# Changing a minibinder against an SGNH/GDSL hydrolase

The target is an SGNH/GDSL hydrolase family protein from Allomuricauda.

Target sequence: MVHKLSEGYVDMYYPKFTQSAKSLIIGLSRADEGIDPYTLENGLPEEYNGPVVNFASNQNYFGSVYLDAIKEKLVDTGNSEKRFFIVTVSPGSFTAPKGFGTKGIEAMDRKTAIGRANDFTSMPNYSYIMNCYGNGLYNAFIDSYSGGNLTTHTNGWNEVSLESPTFNITQEVIKDWKRKNLAYFERRLPKEEVKPYRLEWFGKTLEHLKSKGDVFLVRMPADKEVIEFENKNLPTFKTLMDSITHAYQIPYLDYSIGNKSFGTYDGSHLYSESAKEFSTILARDMLRHLKNQP

Starting binder sequence: MLETLIFMIRSILQFLENMLFFAEVNGADEKNIKALKKIVKKTRDLLKEAEGGKEEEAEKFFDEFMGIFKEMNKNLDHKELMYIYERH

Computed backbone of the complex, before any changes:
């Protein structure tokens, strides 16, 4: 652990806090693992080149805490610079535990890395180290199957490979982890509900980003069973996304539908090769929308 | 040496307390919550002991600290707890 710190490693989220961004990837863990900023840059015109930071992470739900962090990440650019924002969504993006009001949700969000850190751009980031080091310690000493399978990139992408020197995520492992993932959803969902607070700050986030550059609303791909479960839990989700994208005049790219399948390692999260393939397709679809603008 | 150890104990305690919070709120298995509560208590007690301790006791506190990680690995379902913590 001390050796890793001396080499500039803190944990899997640290690179997200060590640089300003021209363009951002926003959302939860599916985006954190599923979207490679380097692959996006390679598929887009040079005028959209970096810094592109994957600023998605677990517990980065829409709210005042995340929008404040997003504002701190963004460089101040001139009017001639092209920038993009990928805002990822799923039905779960808009929930919080039952019984929580606005103050409770804000307090919960302040317990996350983006709520505890007060510096999002420095290298070294001493605020992050002082306030968030416990995650790195826990992961260094627990018996984790995915520790050797994770590559944390300086652009913030967290790449999960199926093979590593210490562990292989085989089809049998994937089947077991998918079963556990679905069981977790069944236990969690009765305890959560869609919150007006999450929707309000989602709208404020879109409005802020729209004022800064080209916004793309993206529903990440996942295994059929996970998507079906999400759609059952919030059957009005598509109608809600269509309404919001119409109101804000932004494209909605829905990868939960269609015939293209992207491999996951647990039903929800893309592994390395799938994430690269997805990022290539995402860049292509973004480019198509960008070419149709005046 | 003792100051660095105290920082590490304090850091892991903060993480474990947050993990327990999300585990309770999001309905982790009750056996897992019970085990995590015990580990949080042990970690909190160790921190208090180390903060009042002397440099010559640092090796003793380090051994206790490593013992807490052995208990975590033995008694917690880490995949469930990290999934709840990381993937709301």
């Amino acid at each position: 652990m001390v050796h890793k710190l001396s080499e500039g490693y803190v944990d899997m989220y640290y690179p997200k806090f060590t640089q300003s961004a021209k363009s951002l990837i926003i959302g939860l863990s599916r985006a954190d693992e599923g979207i490679d900023p380097y692959t996006l840059e390679n598929g887009l015109p040079e005028e959209y080149n970096g810094p592109v930071v994957n600023f998605a992470s677990n517990q980065n739900y829409f709210g005042s805490v995340y929008l404040d962090a997003i504002k701190e990440k963004l460089v101040d650019t001139g009017n001639s610079e092209k920038r993009f924002f990928i805002v990822t969504v799923s039905p779960g993006s808009f929930t919080a535990p039952k019984g929580f009001g606005t103050k409770g949700i804000e307090a919960m969000d302040r317990k996350t890395a983006i709520g505890r850190a007060n510096d999002f751009t420095s290298m070294p980031n001493y605020s992050y180290i002082m306030n968030c080091y416990g995650n790195g310690l826990y992961n260094a000493f627990i018996d984790s199957y995915s520790g050797g399978n994770l590559t944390t990139h300086t652009n913030g992408w967290n790449e999960v490979s199926l093979e590593s020197p210490t562990f292989n995520i085989t089809q049998e492992v994937i089947k077991d982890w998918k079963r556990k993932n679905l069981a977790y959803f069944e236990r969690r969902l009765p305890k959560e509900e869609v919150k007006p607070y999450r929707l309000e700050w989602f709208g404020k986030t879109l409005e802020h980003l729209k004022s800064k550059g080209d916004v793309f609303l993206v529903r990440m791909p996942a295994d059929k069973e996970v998507i079906e479960f999400e759609n059952k839990n919030l059957p009005t989700f598509k109608t809600l996304m269509d309404s919001i994208t119409h109101a804000y005049q932004i494209p909605y790219l829905d990868y939960s539908i269609g015939n293209k399948s992207f491999g996951t390692y647990d039903g929800s999260h893309l592994y390395s090769e799938s994430a690269k393939e997805f990022s290539t397709i995402l860049a292509r679809d973004m480019l198509r929308h960008l070419k149709n603008q005046p | 040496m003792l100051e660095t150890l105290i920082f590490m104990i304090r850091s892991i305690l903060q993480f474990l307390e947050n993990m327990l919070f999300f585990a309770e709120v999001n309905g982790a298995d009750e056996k897992n919550i019970k085990a995590l509560k015990k580990i949080v208590k042990k970690t909190r007690d160790l921190l208090k002991e180390a903060e009042g301790g002397k440099e010559e006791e640092a090796e003793k506190f380090f051994d206790e600290f490593m013992g807490i990680f052995k208990e975590m690995n033995k008694n917690l379902d880490h995949k469930e707890l990290m999934y709840i913590y990381e993937r709301h």

All structures and outcomes here are computed rather than measured, so real binding may differ.

## Step 1: S11E

Does S11E weaken the interaction between the binder and the target?

Result: Yes, it weakens the predicted interaction. Ser11, in the binder's first helix, rests against target Tyr133. Glutamate keeps that contact and adds a hydrogen bond to the Tyr133 backbone, but the binder's tail loses touch with target His269 and Tyr61. A larger, charged group may fit poorly here. The starting design remains the baseline.

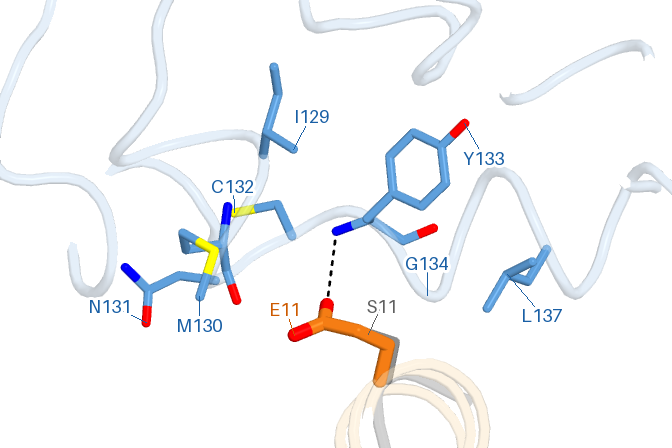
S11E near target Tyr133 and Gly134, with the old side chain gray, the new one orange and target residues blue. Dashes in these pictures mark polar contacts in a single prediction; the text counts only contacts that most of the models share.

## Step 2: F7Q and Y83I

Does the F7Q and Y83I variant enhance binding?

Result: No, it reduces predicted binding. In helix 1, Phe7 lies against target Met130 and Tyr133, whereas glutamine finds no lasting partner. In helix 4, Ile83 still meets target Tyr184 but lacks the tyrosine's hydrogen bond to target Asn181. Either loss could be responsible, and neither change is kept.

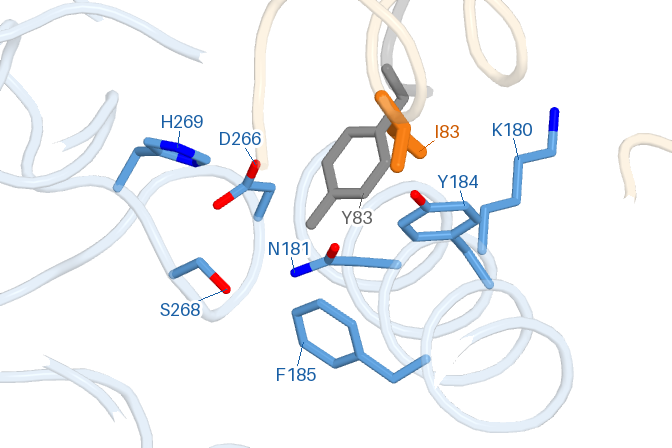
Y83I near target Asn181 and Tyr184.

## Step 3: F7L and E80K

In the computational model, do F7L and E80K tighten or loosen the complex?

Result: They loosen it. The variant cannot be placed reliably on the target, so its contacts are unknown. Leucine removes the binder's Phe7 ring, while lysine reverses the charge that paired Glu80, in helix 4, with target Arg187. Both may hurt, and both are dropped.

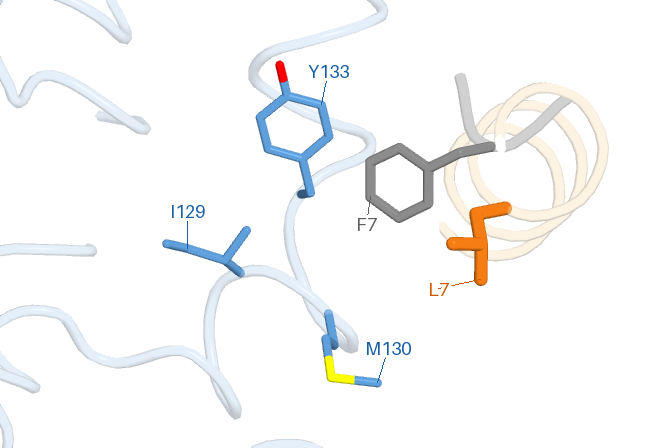
F7L near target Ile129, Met130 and Tyr133.

## Step 4: F7A

Is F7A an upgrade over the baseline for binding?

Result: No, it's a predicted downgrade. Alanine holds neither of the contacts that Phe7 makes with target Met130 and Tyr133. Because this change comes alone, it suggests that covering this hydrophobic patch matters. The binder keeps Phe7.

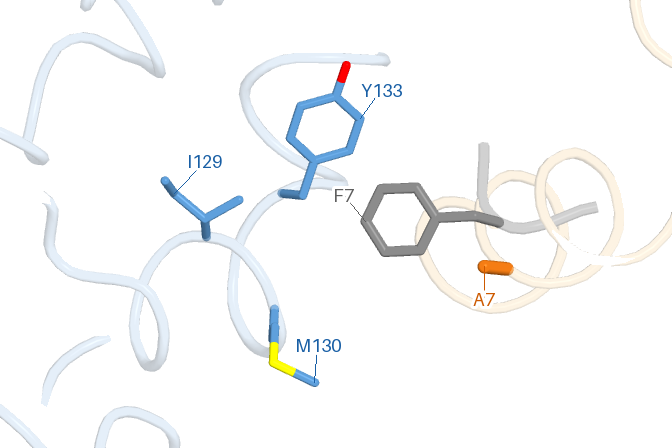
F7A beside target Met130 and Tyr133.

## Step 5: N18E and R87K

What's the verdict on N18E with R87K?

Result: Favourable: predicted binding improves. Asn18, in helix 1, only grazes target Lys111 and Arg116, while glutamate forms a salt bridge with Arg116. In the binder's tail, Lys87 preserves arginine's links to target Glu33, Tyr265 and His269, and its backbone gains a hydrogen bond to target Asn58. The new charge pair is a plausible contributor, though the two effects cannot be separated. Both changes enter the baseline.

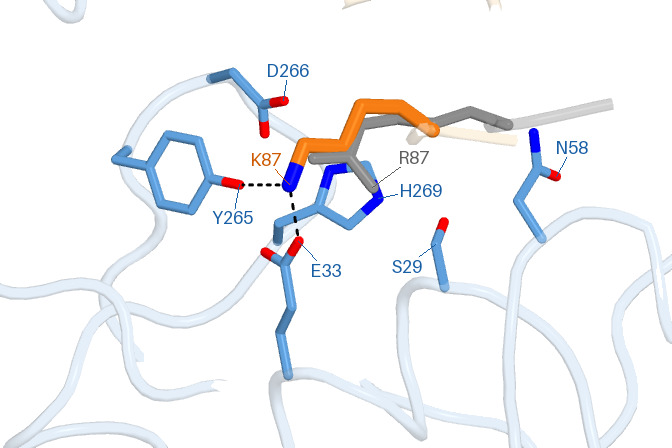
R87K among target Glu33, Asn58, Tyr265 and His269.

## Step 6: H78F

Does H78F weaken the interaction with the target?

Result: Yes, the modelled interaction is much weaker. His78, in helix 4, touches target Tyr138 and Ile142 and hydrogen-bonds to the tyrosine. Phenylalanine touches both, plus target Ser144, without that bond. Binder Leu16 also parts from Tyr138, and binder Asn73 from target Phe141 and Ile142, so the bulkier, nonpolar ring may unsettle its surroundings. The baseline stands.

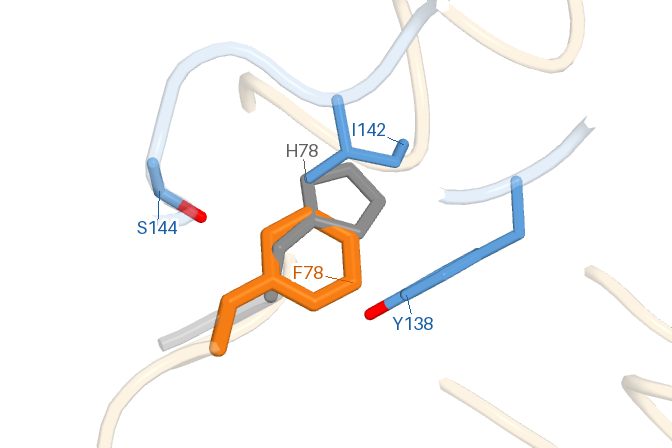
H78F near target Tyr138, Ile142 and Ser144.

## Step 7: F7Y and I84V

Does the F7Y and I84V variant enhance binding?

Result: No, binding is expected to fall. Binder Tyr7 hydrogen-bonds to the backbone of target Ile129 but gives up target Met130 and Tyr133. In helix 4, the shorter Val84 hardly reaches target Tyr184, against which isoleucine sits. Lost hydrophobic contact at either site could explain this, and neither change is carried forward.

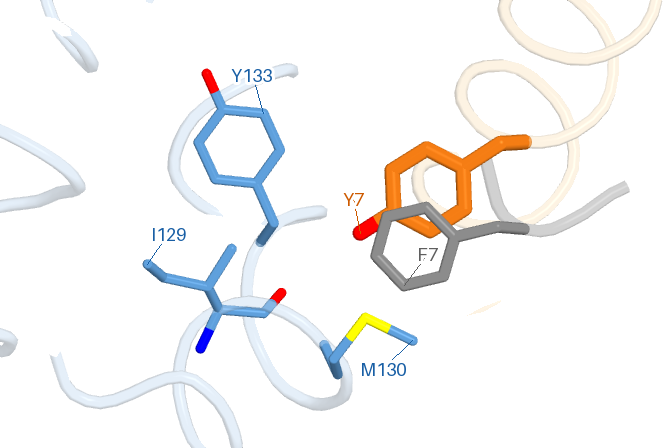
F7Y beside target Ile129, Met130 and Tyr133.

## Step 8: Q14M

Does Q14M tighten or loosen the modelled complex?

Result: Neither; it is essentially unchanged. At this helix 1 position, glutamine and methionine both merely brush target Arg116 and Asn131, so methionine probably buries little surface. A new contact between binder Phe22 and target Thr112 brings no clear benefit. Gln14 stays.

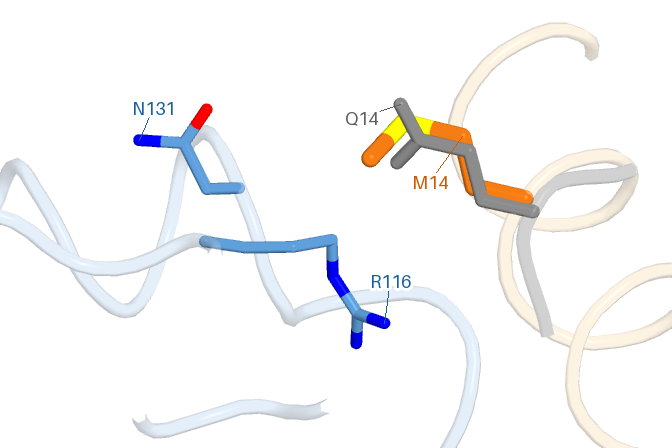
Q14M near target Arg116 and Asn131.

## Step 9: M19K and E86Y

Is M19K with E86Y an upgrade over the baseline?

Result: No, it's a computed downgrade. In helix 4, Tyr86 replaces a loosely engaged glutamate, settling against target Met12 and Tyr13 and hydrogen-bonding to target Asn135. In helix 1, Lys19 touches target Tyr138 as methionine does, but brings a charge into a hydrophobic cluster. That cost may outweigh the gains, although binder Asn26 also loses target Arg188 and the cause is not isolated. Both changes are dropped.

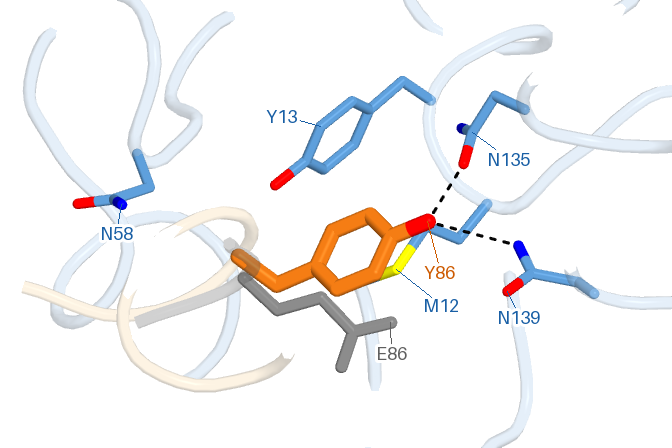
E86Y near target Met12, Tyr13 and Asn135.

## Step 10: E18D

What's the verdict on E18D?

Result: Favourable, with stronger predicted binding. Aspartate retains glutamate's salt bridge to target Arg116 and adds contact with target Lys111. One helical turn away, binder Gln14 now hydrogen-bonds to Arg116 and the backbone of target Asn131. The shorter acid may let this polar network fit more closely, although binder Asn73 loses some contact with target Asp143. Asp18 joins the baseline.

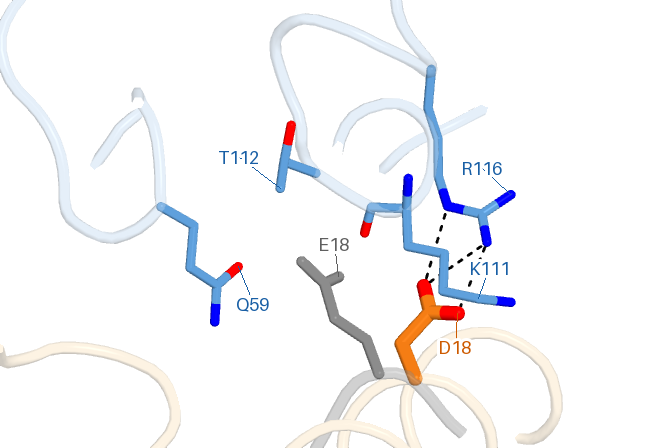
E18D near target Lys111 and Arg116.

## Step 11: E80D

Does E80D weaken the interaction with the target?

Result: No, the predicted interaction is essentially unaffected. Either acid forms the salt bridge with target Arg187, suggesting that charge matters more than length here. Elsewhere, binder Val25 gains a contact while binder Asn26 and Glu86 lose some. The baseline retains Glu80.

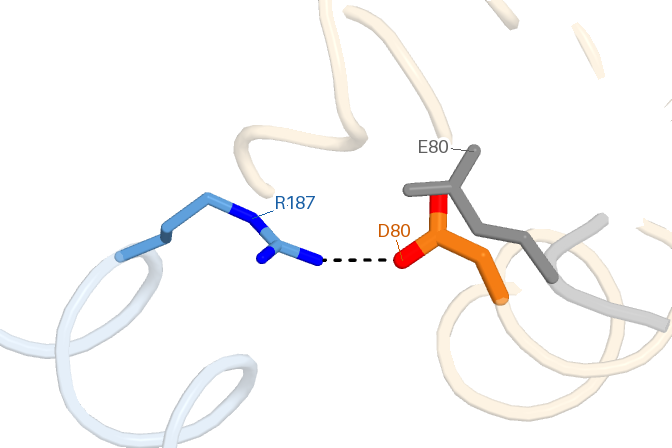
E80D beside target Arg187.

## Step 12: F15M

Does the F15M variant enhance binding?

Result: No, it reduces computed binding. In helix 1, methionine meets the same target residues as Phe15: Gly134, Asn135 and Tyr138. Binder Tyr85 even gains a hydrogen bond to Asn135, so the contacts don't explain the decline. A rigid, flat ring may suit this surface better than a flexible chain. The change is not kept.

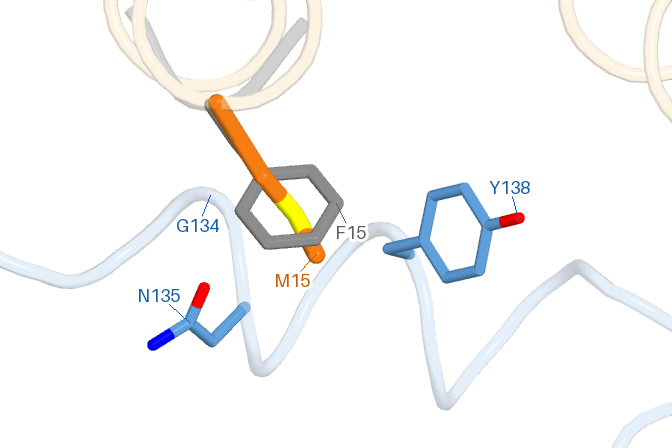
F15M near target Gly134, Asn135 and Tyr138.

## Step 13: F15Y and H78K

In the model, do F15Y and H78K tighten or loosen the complex?

Result: They tighten it. Binder Tyr15 keeps phenylalanine's contacts and adds a hydrogen bond to target Asn135. Binder Lys78 stays against target Ile142 but gives up histidine's hold on target Tyr138. Nearby, binder Asn73 regains contact with target Asp143, while binder Met82 leaves Tyr138 and binder Tyr83 loses its bond to target Asn181. The added hydroxyl may help, as may lysine's flexibility, but neither is tested alone. Both enter the baseline.

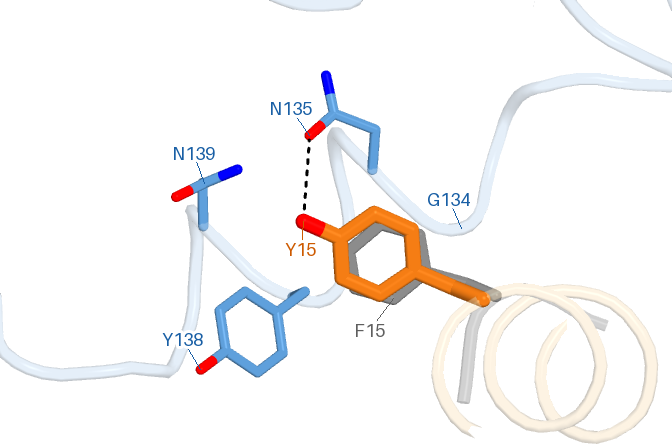
F15Y beside target Gly134, Asn135 and Tyr138.

## Step 14: I12L and K79E

Is I12L with K79E an upgrade over the baseline?

Result: No, it's predicted to be a sideways move. In helix 1, Leu12 keeps target Tyr138 but loses target Leu137. In helix 4, Lys79 leans on target Trp177; glutamate hydrogen-bonds to it, touches target Tyr145 and forms a salt bridge with target Lys180. Gains and losses may cancel, and neither change is adopted.

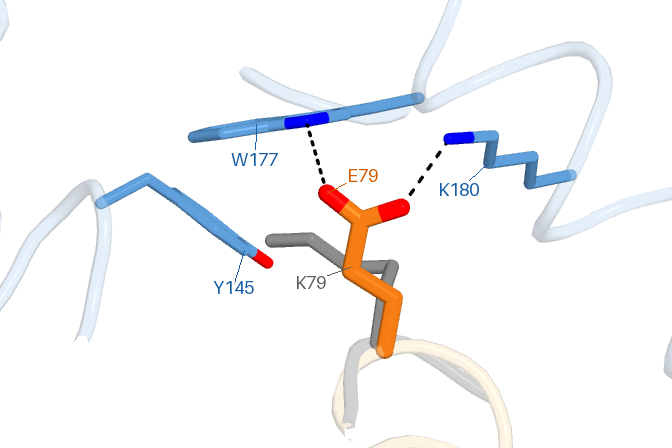
K79E near target Tyr145, Trp177 and Lys180.

## Step 15: K87H

What's the verdict on K87H?

Result: Neutral. Predicted binding is about the same. Histidine trades lysine's salt bridge with target Glu33 for a hydrogen bond and stays against target His269, while losing target Ser29 and Tyr265. This tail position appears tolerant. Lys87 stays.

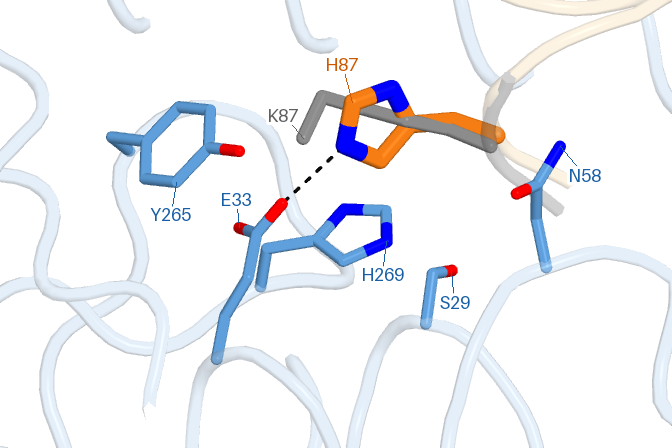
K87H among target Glu33, Tyr265 and His269.

## Which design comes out best?

The design from step 13 carries F15Y, N18D, H78K and R87K relative to the start. It is predicted to bind far better, with a confidently modelled interface.

Final binder sequence: MLETLIFMIRSILQYLEDMLFFAEVNGADEKNIKALKKIVKKTRDLLKEAEGGKEEEAEKFFDEFMGIFKEMNKNLDKKELMYIYEKH

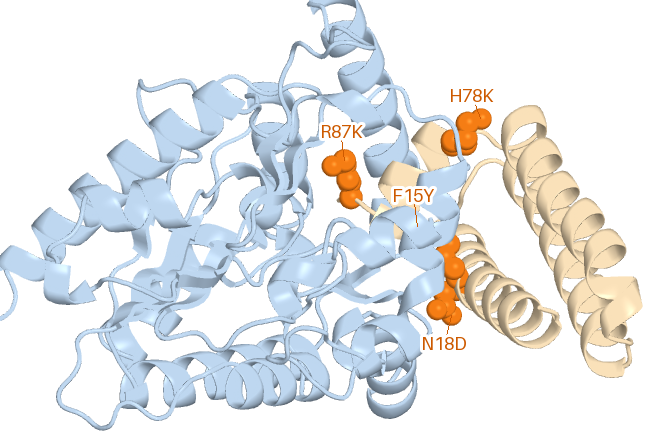
The final complex, with the target pale blue, the binder pale orange and side chains that differ from the start as orange spheres.

## What does this target want from a binder?

The predictions favour a largely hydrophobic helix 1 face over target Met130, Tyr133, Leu137 and Tyr138. On the binder, that means phenylalanine at 7, a small residue at 11, an aromatic ring at 15 and probably nonpolar side chains at 12 and 19. Tyr15 does well when paired with Lys78.

Around that face, they favour complementary charges: a short acid at 18 for target Lys111 and Arg116, supported by binder Gln14; either acid at 80 for target Arg187; and a basic or hydrogen-bonding residue at 87 for target Glu33.

They argue against replacing binder Phe7, and against glutamate at 11, methionine at 15 and especially phenylalanine at 78. Lysine at 19 or 80, smaller residues at 83 or 84 and tyrosine at 86 are suspect, but appear only in paired changes.